# Reading the mutations in a nanobody against a LuxR-family regulator

The target is a LuxR-family regulatory protein from the Terrabacteria group, possibly just one domain of it.

Target sequence: MTRTGADIRALPPGADASLDRLSPREREVAALVTLGLSDREISDRLVISRRTAESHVAHILAKLGFTSRVQVAAHMTRCLEGLPKR

Starting nanobody, numbered sequentially along the chain: QVQLQESGGGLVQPGGSLRLSCAASGDVIRLNITGWYRQAPGHQRELVAVKLSSGSTAYTESVKGRFTISRDNARKMVYLQMNSLKPEDTAVYYCNAEAEVRRGSGTGIYWYWGQGTQVTVSS

Predicted complex (target, then binder):
């Protein structure tokens, strides 16, 4: 499932593009990483295997260009500084 | 266009309660992942609570047992019930949502932020 309108290049007013490269499931995993959940805790919350949770974390790191979970958390908490201006 | 607007902040004594609301306006089909962040003066913004598309919730450790996130999908509302408030909870609180929205003849899934509401816990 792609986000609808893969051809849509301009964001609607007010939308934040900072997590645009992440799938909806990866966005959920990123939020849980930000809250400090382990891969086991993430797997329990999402009802998936630990290996799948680990894979999501690895994909998030790769897509965002990060090497650690701390960087994901920092990224998730910075969004408002990048909000659209007029 | 889609906007998120928080309300319900204010001044409260330690031990008190507040309920924050966040209204999503515009052509929103549904809210997916939703959450609340907060930022105190001189601190980095932090994620406080999240409600996943499935309905599962997670919280930062310092608010577990005291705060409850909820969502009314029909009304496109997100809430944060804050009980047993402490001075450390003083911050601007921002709601945040991934929303599926209508755009012309199609739809899209986008990430939105509210403008924030001040919560002050002071004796």
């Amino acid at each position: 499932m792609t986000r609808t309108g893969a051809d849509i290049r301009a964001l609607p007013p007010g939308a934040d593009a900072s997590l645009d490269r992440l799938s909806p499931r990866e966005r959920e995993v990123a939020a849980l990483v930000t809250l400090g959940l382990s891969d086991r805790e993430i797997s329990d919350r999402l009802v998936i295997s630990r290996r799948t949770a680990e894979s999501h974390v690895a994909h998030i790191l790769a897509k965002l260009g990060f090497t650690s979970r701390v960087q994901v958390a920092a990224h998730m908490t910075r969004c408002l500084e990048g909000l659209p201006k007029r | 266009q889609v906007q998120l607007q928080e309300s319900g902040g204010g001044l409260v004594q330690p031990g008190g309660s507040l309920r924050l609301s966040c209204a999503a306006s515009g052509d929103v089909i549904r809210l997916n992942i939703t959450g609340w962040y907060r930022q105190a003066p001189g601190h980095q913004r932090e994620l406080v609570a999240v409600k996943l598309s499935s309905g599962s919730t997670a919280y930062t450790e310092s608010v577990k047992g005291r705060f409850t996130i909820s969502r009314d999908n029909a009304r496109k509302m997100v809430y944060l019930q804050m009980n047993s408030l402490k001075p450390e909870d003083t911050a601007v609180y921002y709601c945040n949502a991934e929303a599926e929205v209508r755009r012309g003849s199609g739809t899209g899934i986008y990430w939105y932020w509210g403008q924030g509401t001040q919560v002050t816990v002071s004796s």

All structures and binding effects here are computational predictions, with no experimental measurements behind them.

## Step 1: L to A at position 52, S to T at position 53, Y to P at position 110

Q: In the binder's CDR2, L52 rests against target E28 and L32, and S53 hydrogen-bonds to E28. In CDR3, Y110 lies against target L11, P12 and A15. What does replacing all three do?

A: The variant is predicted to bind far more weakly than the starting design, which remains the reference. No reliable pose emerges. Shrinking both a leucine and a tyrosine probably removes packing from two separate patches.

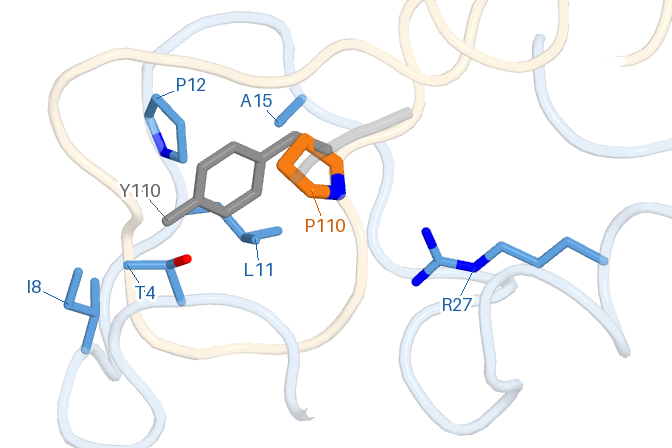
Y to P at position 110, overlaid on the reference pose near target L11, P12 and A15, with the old side chain gray, the new orange and target residues blue. Each close-up shows one of several predicted models, with close polar atoms joined by dashes; the discussion ignores those that don't recur across predictions.

## Step 2: Y to F at position 59, T to D at position 107, Y to H at position 110

Q: Binder Y59 in CDR2 grazes target L35, T107 in CDR3 has no lasting contact, and Y110 covers target L11, P12 and A15. How does this combination fare?

A: It is predicted to bind more weakly. Positions 59 and 107 behave as before, but H110 meets only target A10. The pose shifts, and binder R103 and W111 lose their hydrogen bonds to the target backbone. Histidine may be too small and polar for this nonpolar stretch of loop.

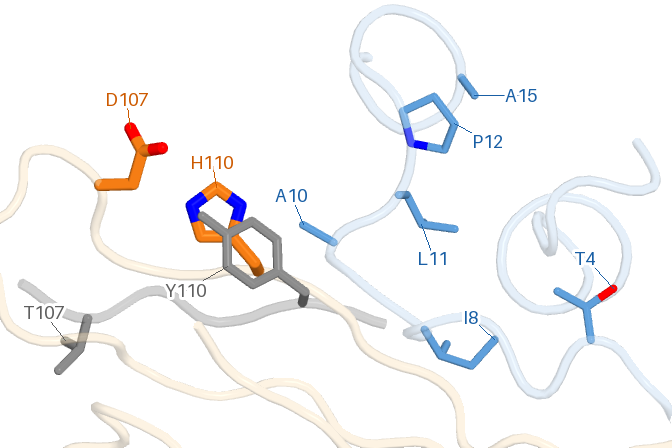
Y to H at position 110 and T to D at position 107, with target A10, L11, P12 and A15.

## Step 3: S to P at position 53, T to R at position 57

Q: Binder S53 hydrogen-bonds to target E28 through both backbone and side chain, while T57 makes a backbone hydrogen bond to target R45. What follows from these CDR2 mutations?

A: Weaker binding is predicted. R57 keeps its backbone bond, but P53 merely leans on E28. Proline has neither a backbone NH nor a hydroxyl to offer the acid, which likely explains the loss.

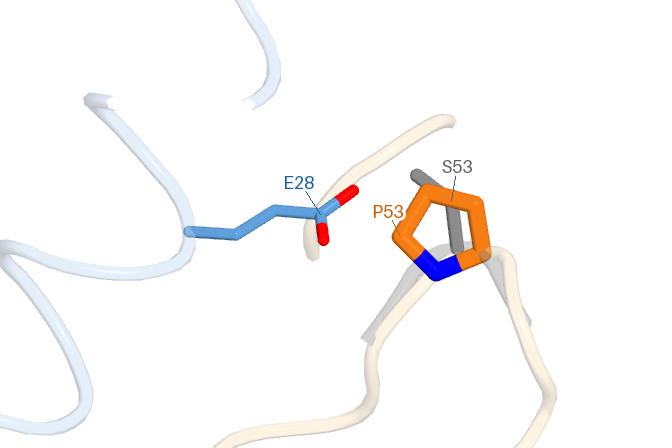
S to P at position 53, with target E28.

## Step 4: V to I at position 101, I to S at position 109

Q: In the binder's CDR3, V101 has no lasting contact and I109 only brushes target R27. What happens when one grows and the other shrinks?

A: The design is predicted to bind more tightly and becomes the reference, carrying both mutations forward. I101 reaches target P12, and S109 forms a backbone hydrogen bond to R27. The extra carbon plausibly bridges a gap, while the small serine may let the backbone approach the arginine.

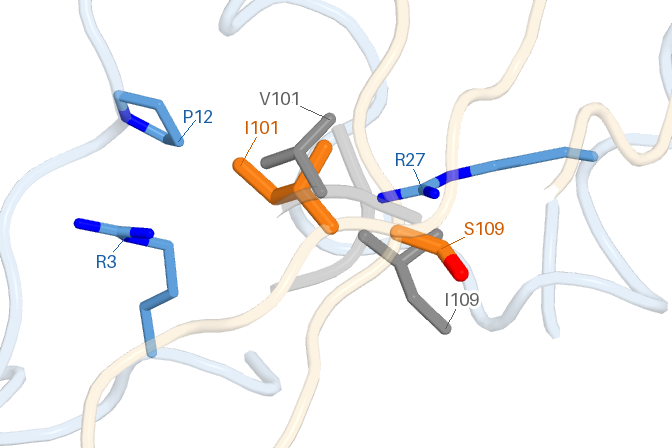
I to S at position 109 and V to I at position 101, with target P12 and R27.

## Step 5: L to R at position 52, W to R at position 111

Q: Binder L52 sits against target E28 and L32. W111, in CDR3, shares a backbone hydrogen bond with target D16 and touches L19 and R27. How do arginines compare?

A: This variant is predicted to bind far more weakly, and it has no dependable pose. Although acids lie near both positions, each mutation puts charge where nonpolar atoms made contact, and R111 could repel target R27.

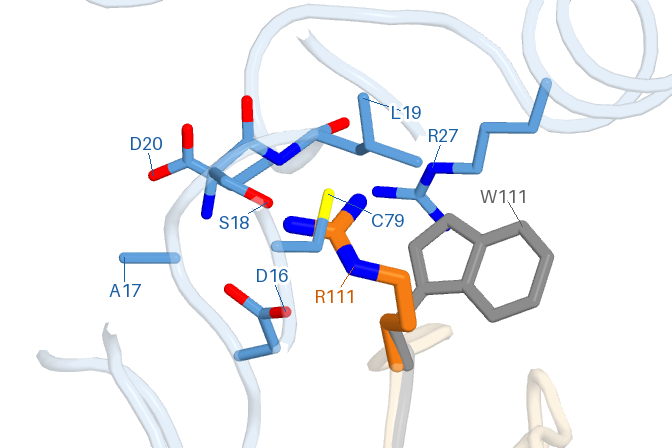
W to R at position 111, overlaid on the reference pose near target D16, L19 and R27.

## Step 6: I to H at position 33, L to Y at position 52

Q: Binder I33, in CDR1, and L52 both contact target E28, and L52 also meets L32. What do ring-shaped side chains do here?

A: The prediction is much weaker binding, without a trustworthy pose. Rigid rings may fit poorly against this target helix, though either mutation could be responsible.

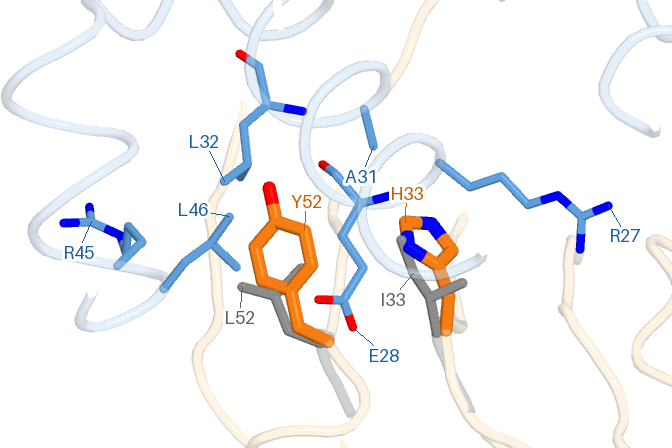
L to Y at position 52 and I to H at position 33, overlaid on the reference pose near target E28, A31 and L32.

## Step 7: V to I at position 50, S to W at position 109, W to M at position 111

Q: Binder V50, in CDR2, skims target A31, L32 and L35. S109 bonds to target R27, and W111 engages D16, L19 and R27. What is the net effect?

A: The design is predicted to bind far more weakly. I50 settles against all three of its neighbours, but W109 trades the R27 bond for contact with target P24, and M111 loses L19 while keeping its other partners. The CDR3 losses apparently outweigh the added packing.

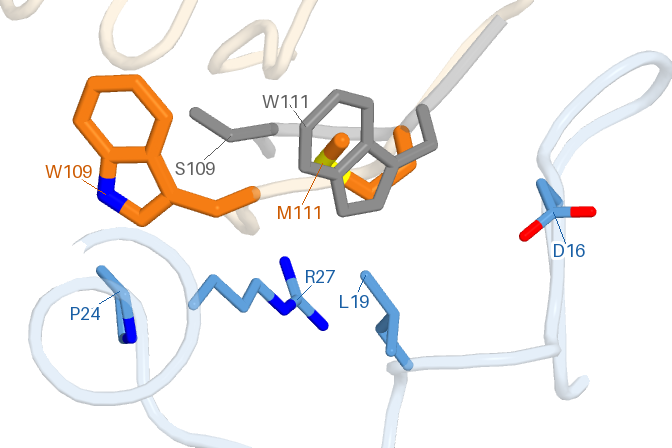
W to M at position 111 and S to W at position 109, with target D16, L19, P24 and R27.

## Step 8: Y to F at position 59, I to T at position 101

Q: Binder Y59 lightly touches target L35, and I101 rests on target P12. What comes of removing one hydroxyl and introducing another?

A: Much weaker binding is predicted. F59 keeps the same faint contact, while T101 loses P12, perhaps being too short and polar. Elsewhere, binder I33 gains target R27, but framework W113 loses its hydrogen bond and packing with target D16.

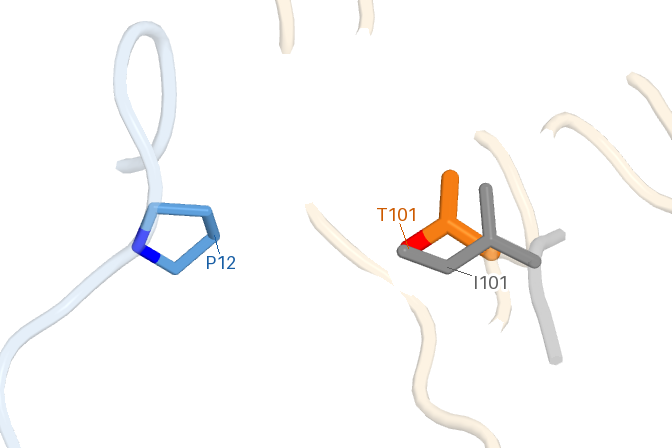
I to T at position 101, with target P12.

## Step 9: S to I at position 56, E to G at position 98

Q: Binder S56, in CDR2, grazes target R45, and E98, in CDR3, forms a salt bridge with target R27. How does the pair of mutations compare with the reference?

A: It is predicted to bind far more weakly, and no convincing pose is found. Glycine cannot form the salt bridge and may loosen CDR3, making it the likelier cause, though I56 is not tested alone.

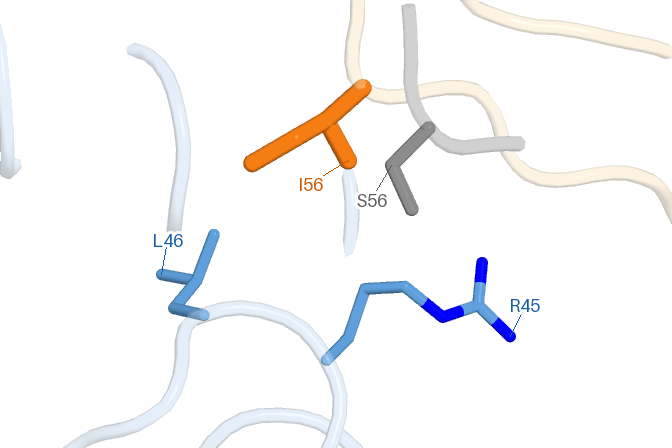
S to I at position 56, with target R45 and L46.

## Step 10: S to W at position 54, I to R at position 101, Y to N at position 112

Q: Binder S54, in CDR2, just reaches target R45. In CDR3, I101 meets target P12, and Y112 lies along G14 and A15. What do these substitutions bring?

A: Binding is predicted to be far weaker, with the pose left uncertain. Arginine and asparagine probably suit the target's proline-rich loop poorly, and the bulk of W54 could also interfere.

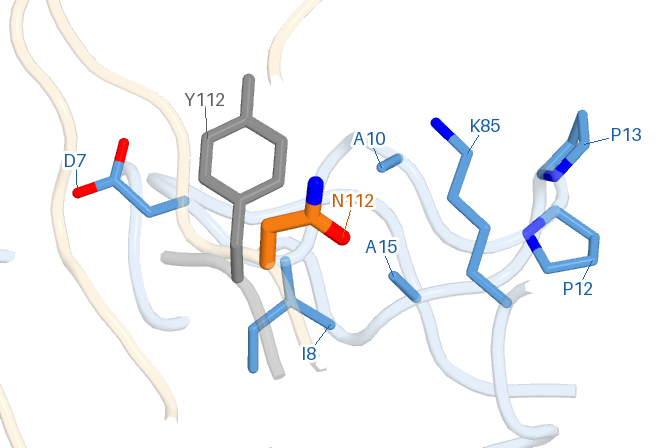
Y to N at position 112, with target P12, P13 and A15.

## Step 11: S to G at position 56, Y to M at position 110

Q: Binder S56 has only a marginal contact with target R45, while Y110 spans target L11, P12 and A15. What do more flexible residues do?

A: The variant is predicted to bind far more weakly. G56 has no lasting contact, and M110 retains only L11, suggesting that a broad ring covers this loop better. Other contacts rearrange: binder I101 loses target P12, for example, and binder K64 approaches the like-charged target R45.

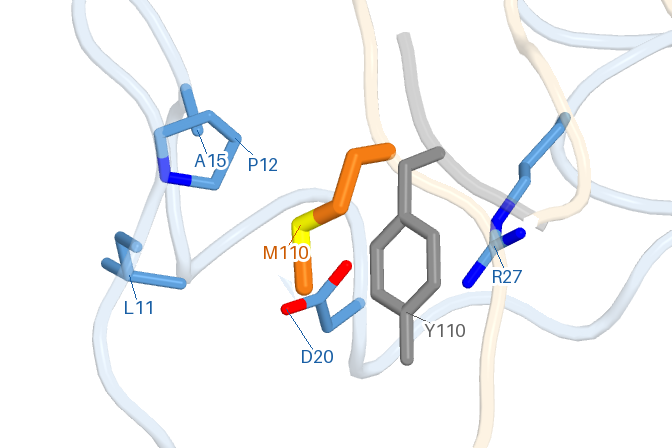
Y to M at position 110, with target L11, P12 and A15.

## Step 12: N to D at position 32, I to V at position 101, S to T at position 109

Q: Binder N32, in CDR1, has no stable partner, I101 touches target P12, and S109 bonds to target R27. How much do conservative mutations matter?

A: This design is predicted to bind much more weakly. D32 also lacks a partner, V101 falls short of P12, and T109 only brushes R27. Both contacts gained in step 4 vanish, so a single methyl group may matter at each site.

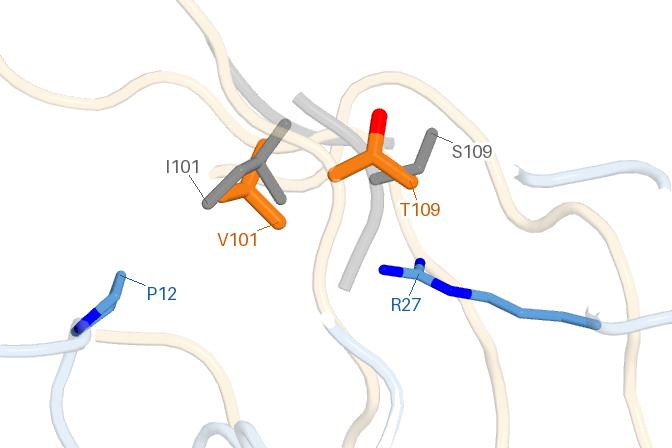
S to T at position 109 and I to V at position 101, with target P12 and R27.

## Step 13: W to F at position 111, Y to W at position 112

Q: Binder W111 engages target D16, L19 and R27, and Y112 touches target G14 and A15. What does exchanging these aromatics do?

A: The design is predicted to bind more tightly, and it becomes the reference with both mutations. F111 preserves the old contacts. W112 adds packing with target P12 and a hydrogen bond to the P13 backbone, so its larger ring and NH donor probably contribute. Binder I33 also picks up target R27.

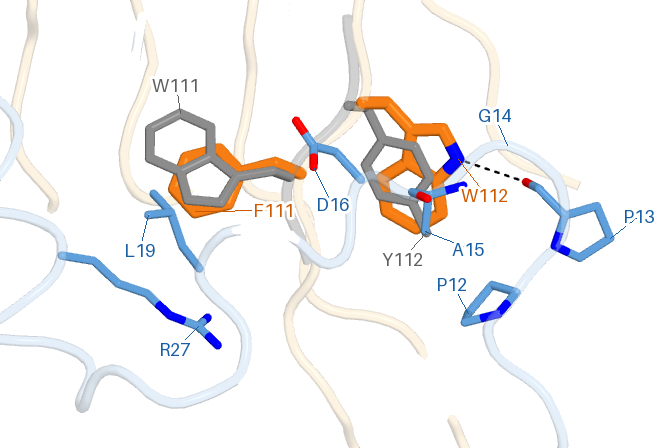
W to F at position 111 and Y to W at position 112, with target P12 through D16, L19 and R27.

## Step 14: I to L at position 33, S to T at position 56, R to P at position 102

Q: Binder I33 contacts target R27 and E28, S56 skims target R45, and R102 in CDR3 has no lasting contact. How does this trio fare?

A: Tighter binding is predicted, and all three mutations enter the reference. L33 additionally reaches target A31, and T56 rests against R45, suggesting a closer fit to the target's helices. P102 still has no partner; it might stiffen CDR3, but the contacts cannot tell us.

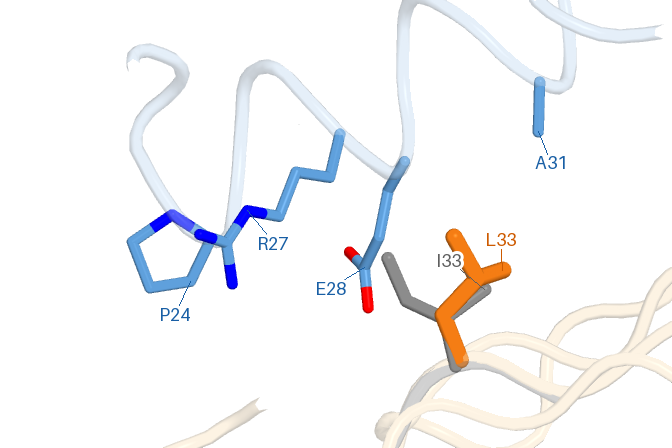
I to L at position 33, with target R27, E28 and A31.

## Step 15: L to I at position 33, P to R at position 102, W to Y at position 112

Q: Binder L33 touches target R27, E28 and A31, P102 has no partner, and W112 engages target P12 through A15. What does restoring the starting residues do?

A: The variant is predicted to bind more weakly. I33 loses A31, Y112 loses P12 and the P13 bond, and R102 remains without a partner. Binder S53 also loses its side-chain bond to target E28. This supports the value of the L33 and W112 contacts without separating their contributions.

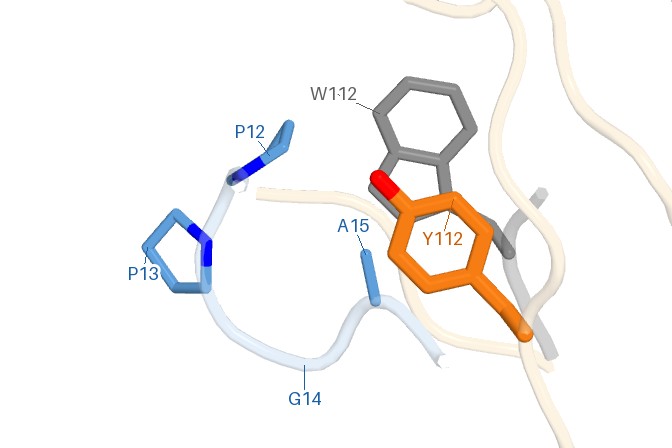
W to Y at position 112, with target P12, P13, G14 and A15.

## Step 16: L to Y at position 52, S to N at position 109

Q: Binder L52 now rests against target E28, and S109 keeps its backbone bond to target R27. What happens with larger polar residues?

A: The design is predicted to bind far more weakly and has no credible pose. Every variant that replaces L52 shares this fate, hinting at a need for leucine's shape, although other mutations always accompany it.

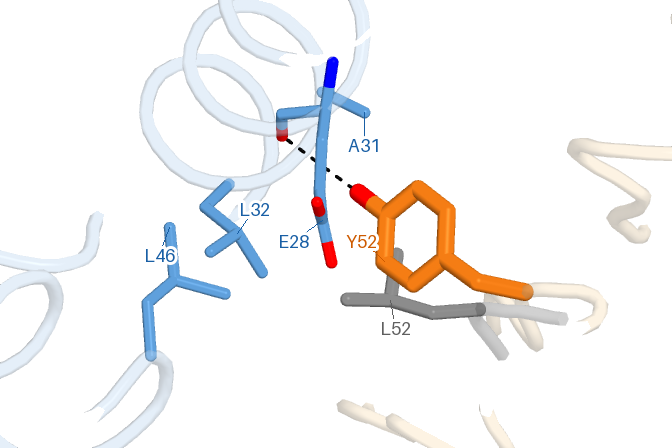
L to Y at position 52, with target E28, A31, L32 and L46.

## The final design

The best design overall comes from step 14 and combines the mutations of steps 4, 13 and 14. It is predicted to bind far more tightly than the starting nanobody, with a confidently modelled interface.

Final sequence: QVQLQESGGGLVQPGGSLRLSCAASGDVIRLNLTGWYRQAPGHQRELVAVKLSSGTTAYTESVKGRFTISRDNARKMVYLQMNSLKPEDTAVYYCNAEAEIPRGSGTGSYFWWGQGTQVTVSS

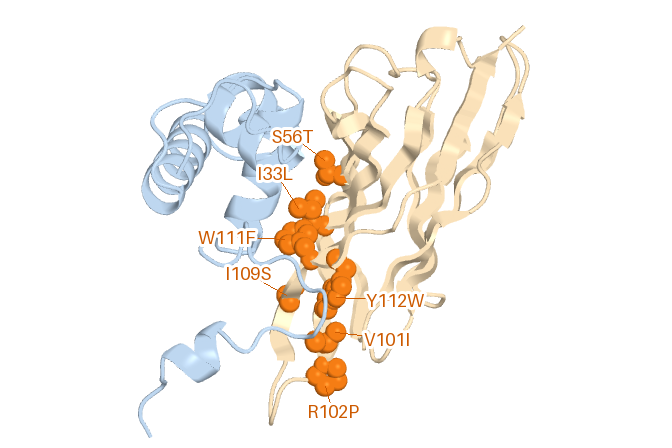
The final complex, with the target pale blue, the binder pale orange and side chains that differ from the start as orange spheres.

## What this target wants

Along the target loop from A10 to L19, the predictions favor broad nonpolar coverage from CDR3: isoleucine at binder position 101, tyrosine at 110, phenylalanine or tryptophan at 111, and tryptophan at 112. Hydrogen bonds from binder R103, F111, W112 and W113 tie this loop down.

On the helix bearing target R27 and E28, they favor an acid at binder position 98 for the salt bridge, a small serine at 109, and a serine at 53 that can donate hydrogen bonds. Leucines at 33 and 52 supply packing, extended by binder L47 and V50 toward target L35. Binder T56 and the T57 backbone hold target R45.

The predictions argue against replacing L52, proline at 53, glycine at 98, larger residues at 109, shorter or polar ones at 101, and giving up the large aromatic rings at 110 through 112. Because mutations are always tested in groups, each single-position preference remains an inference.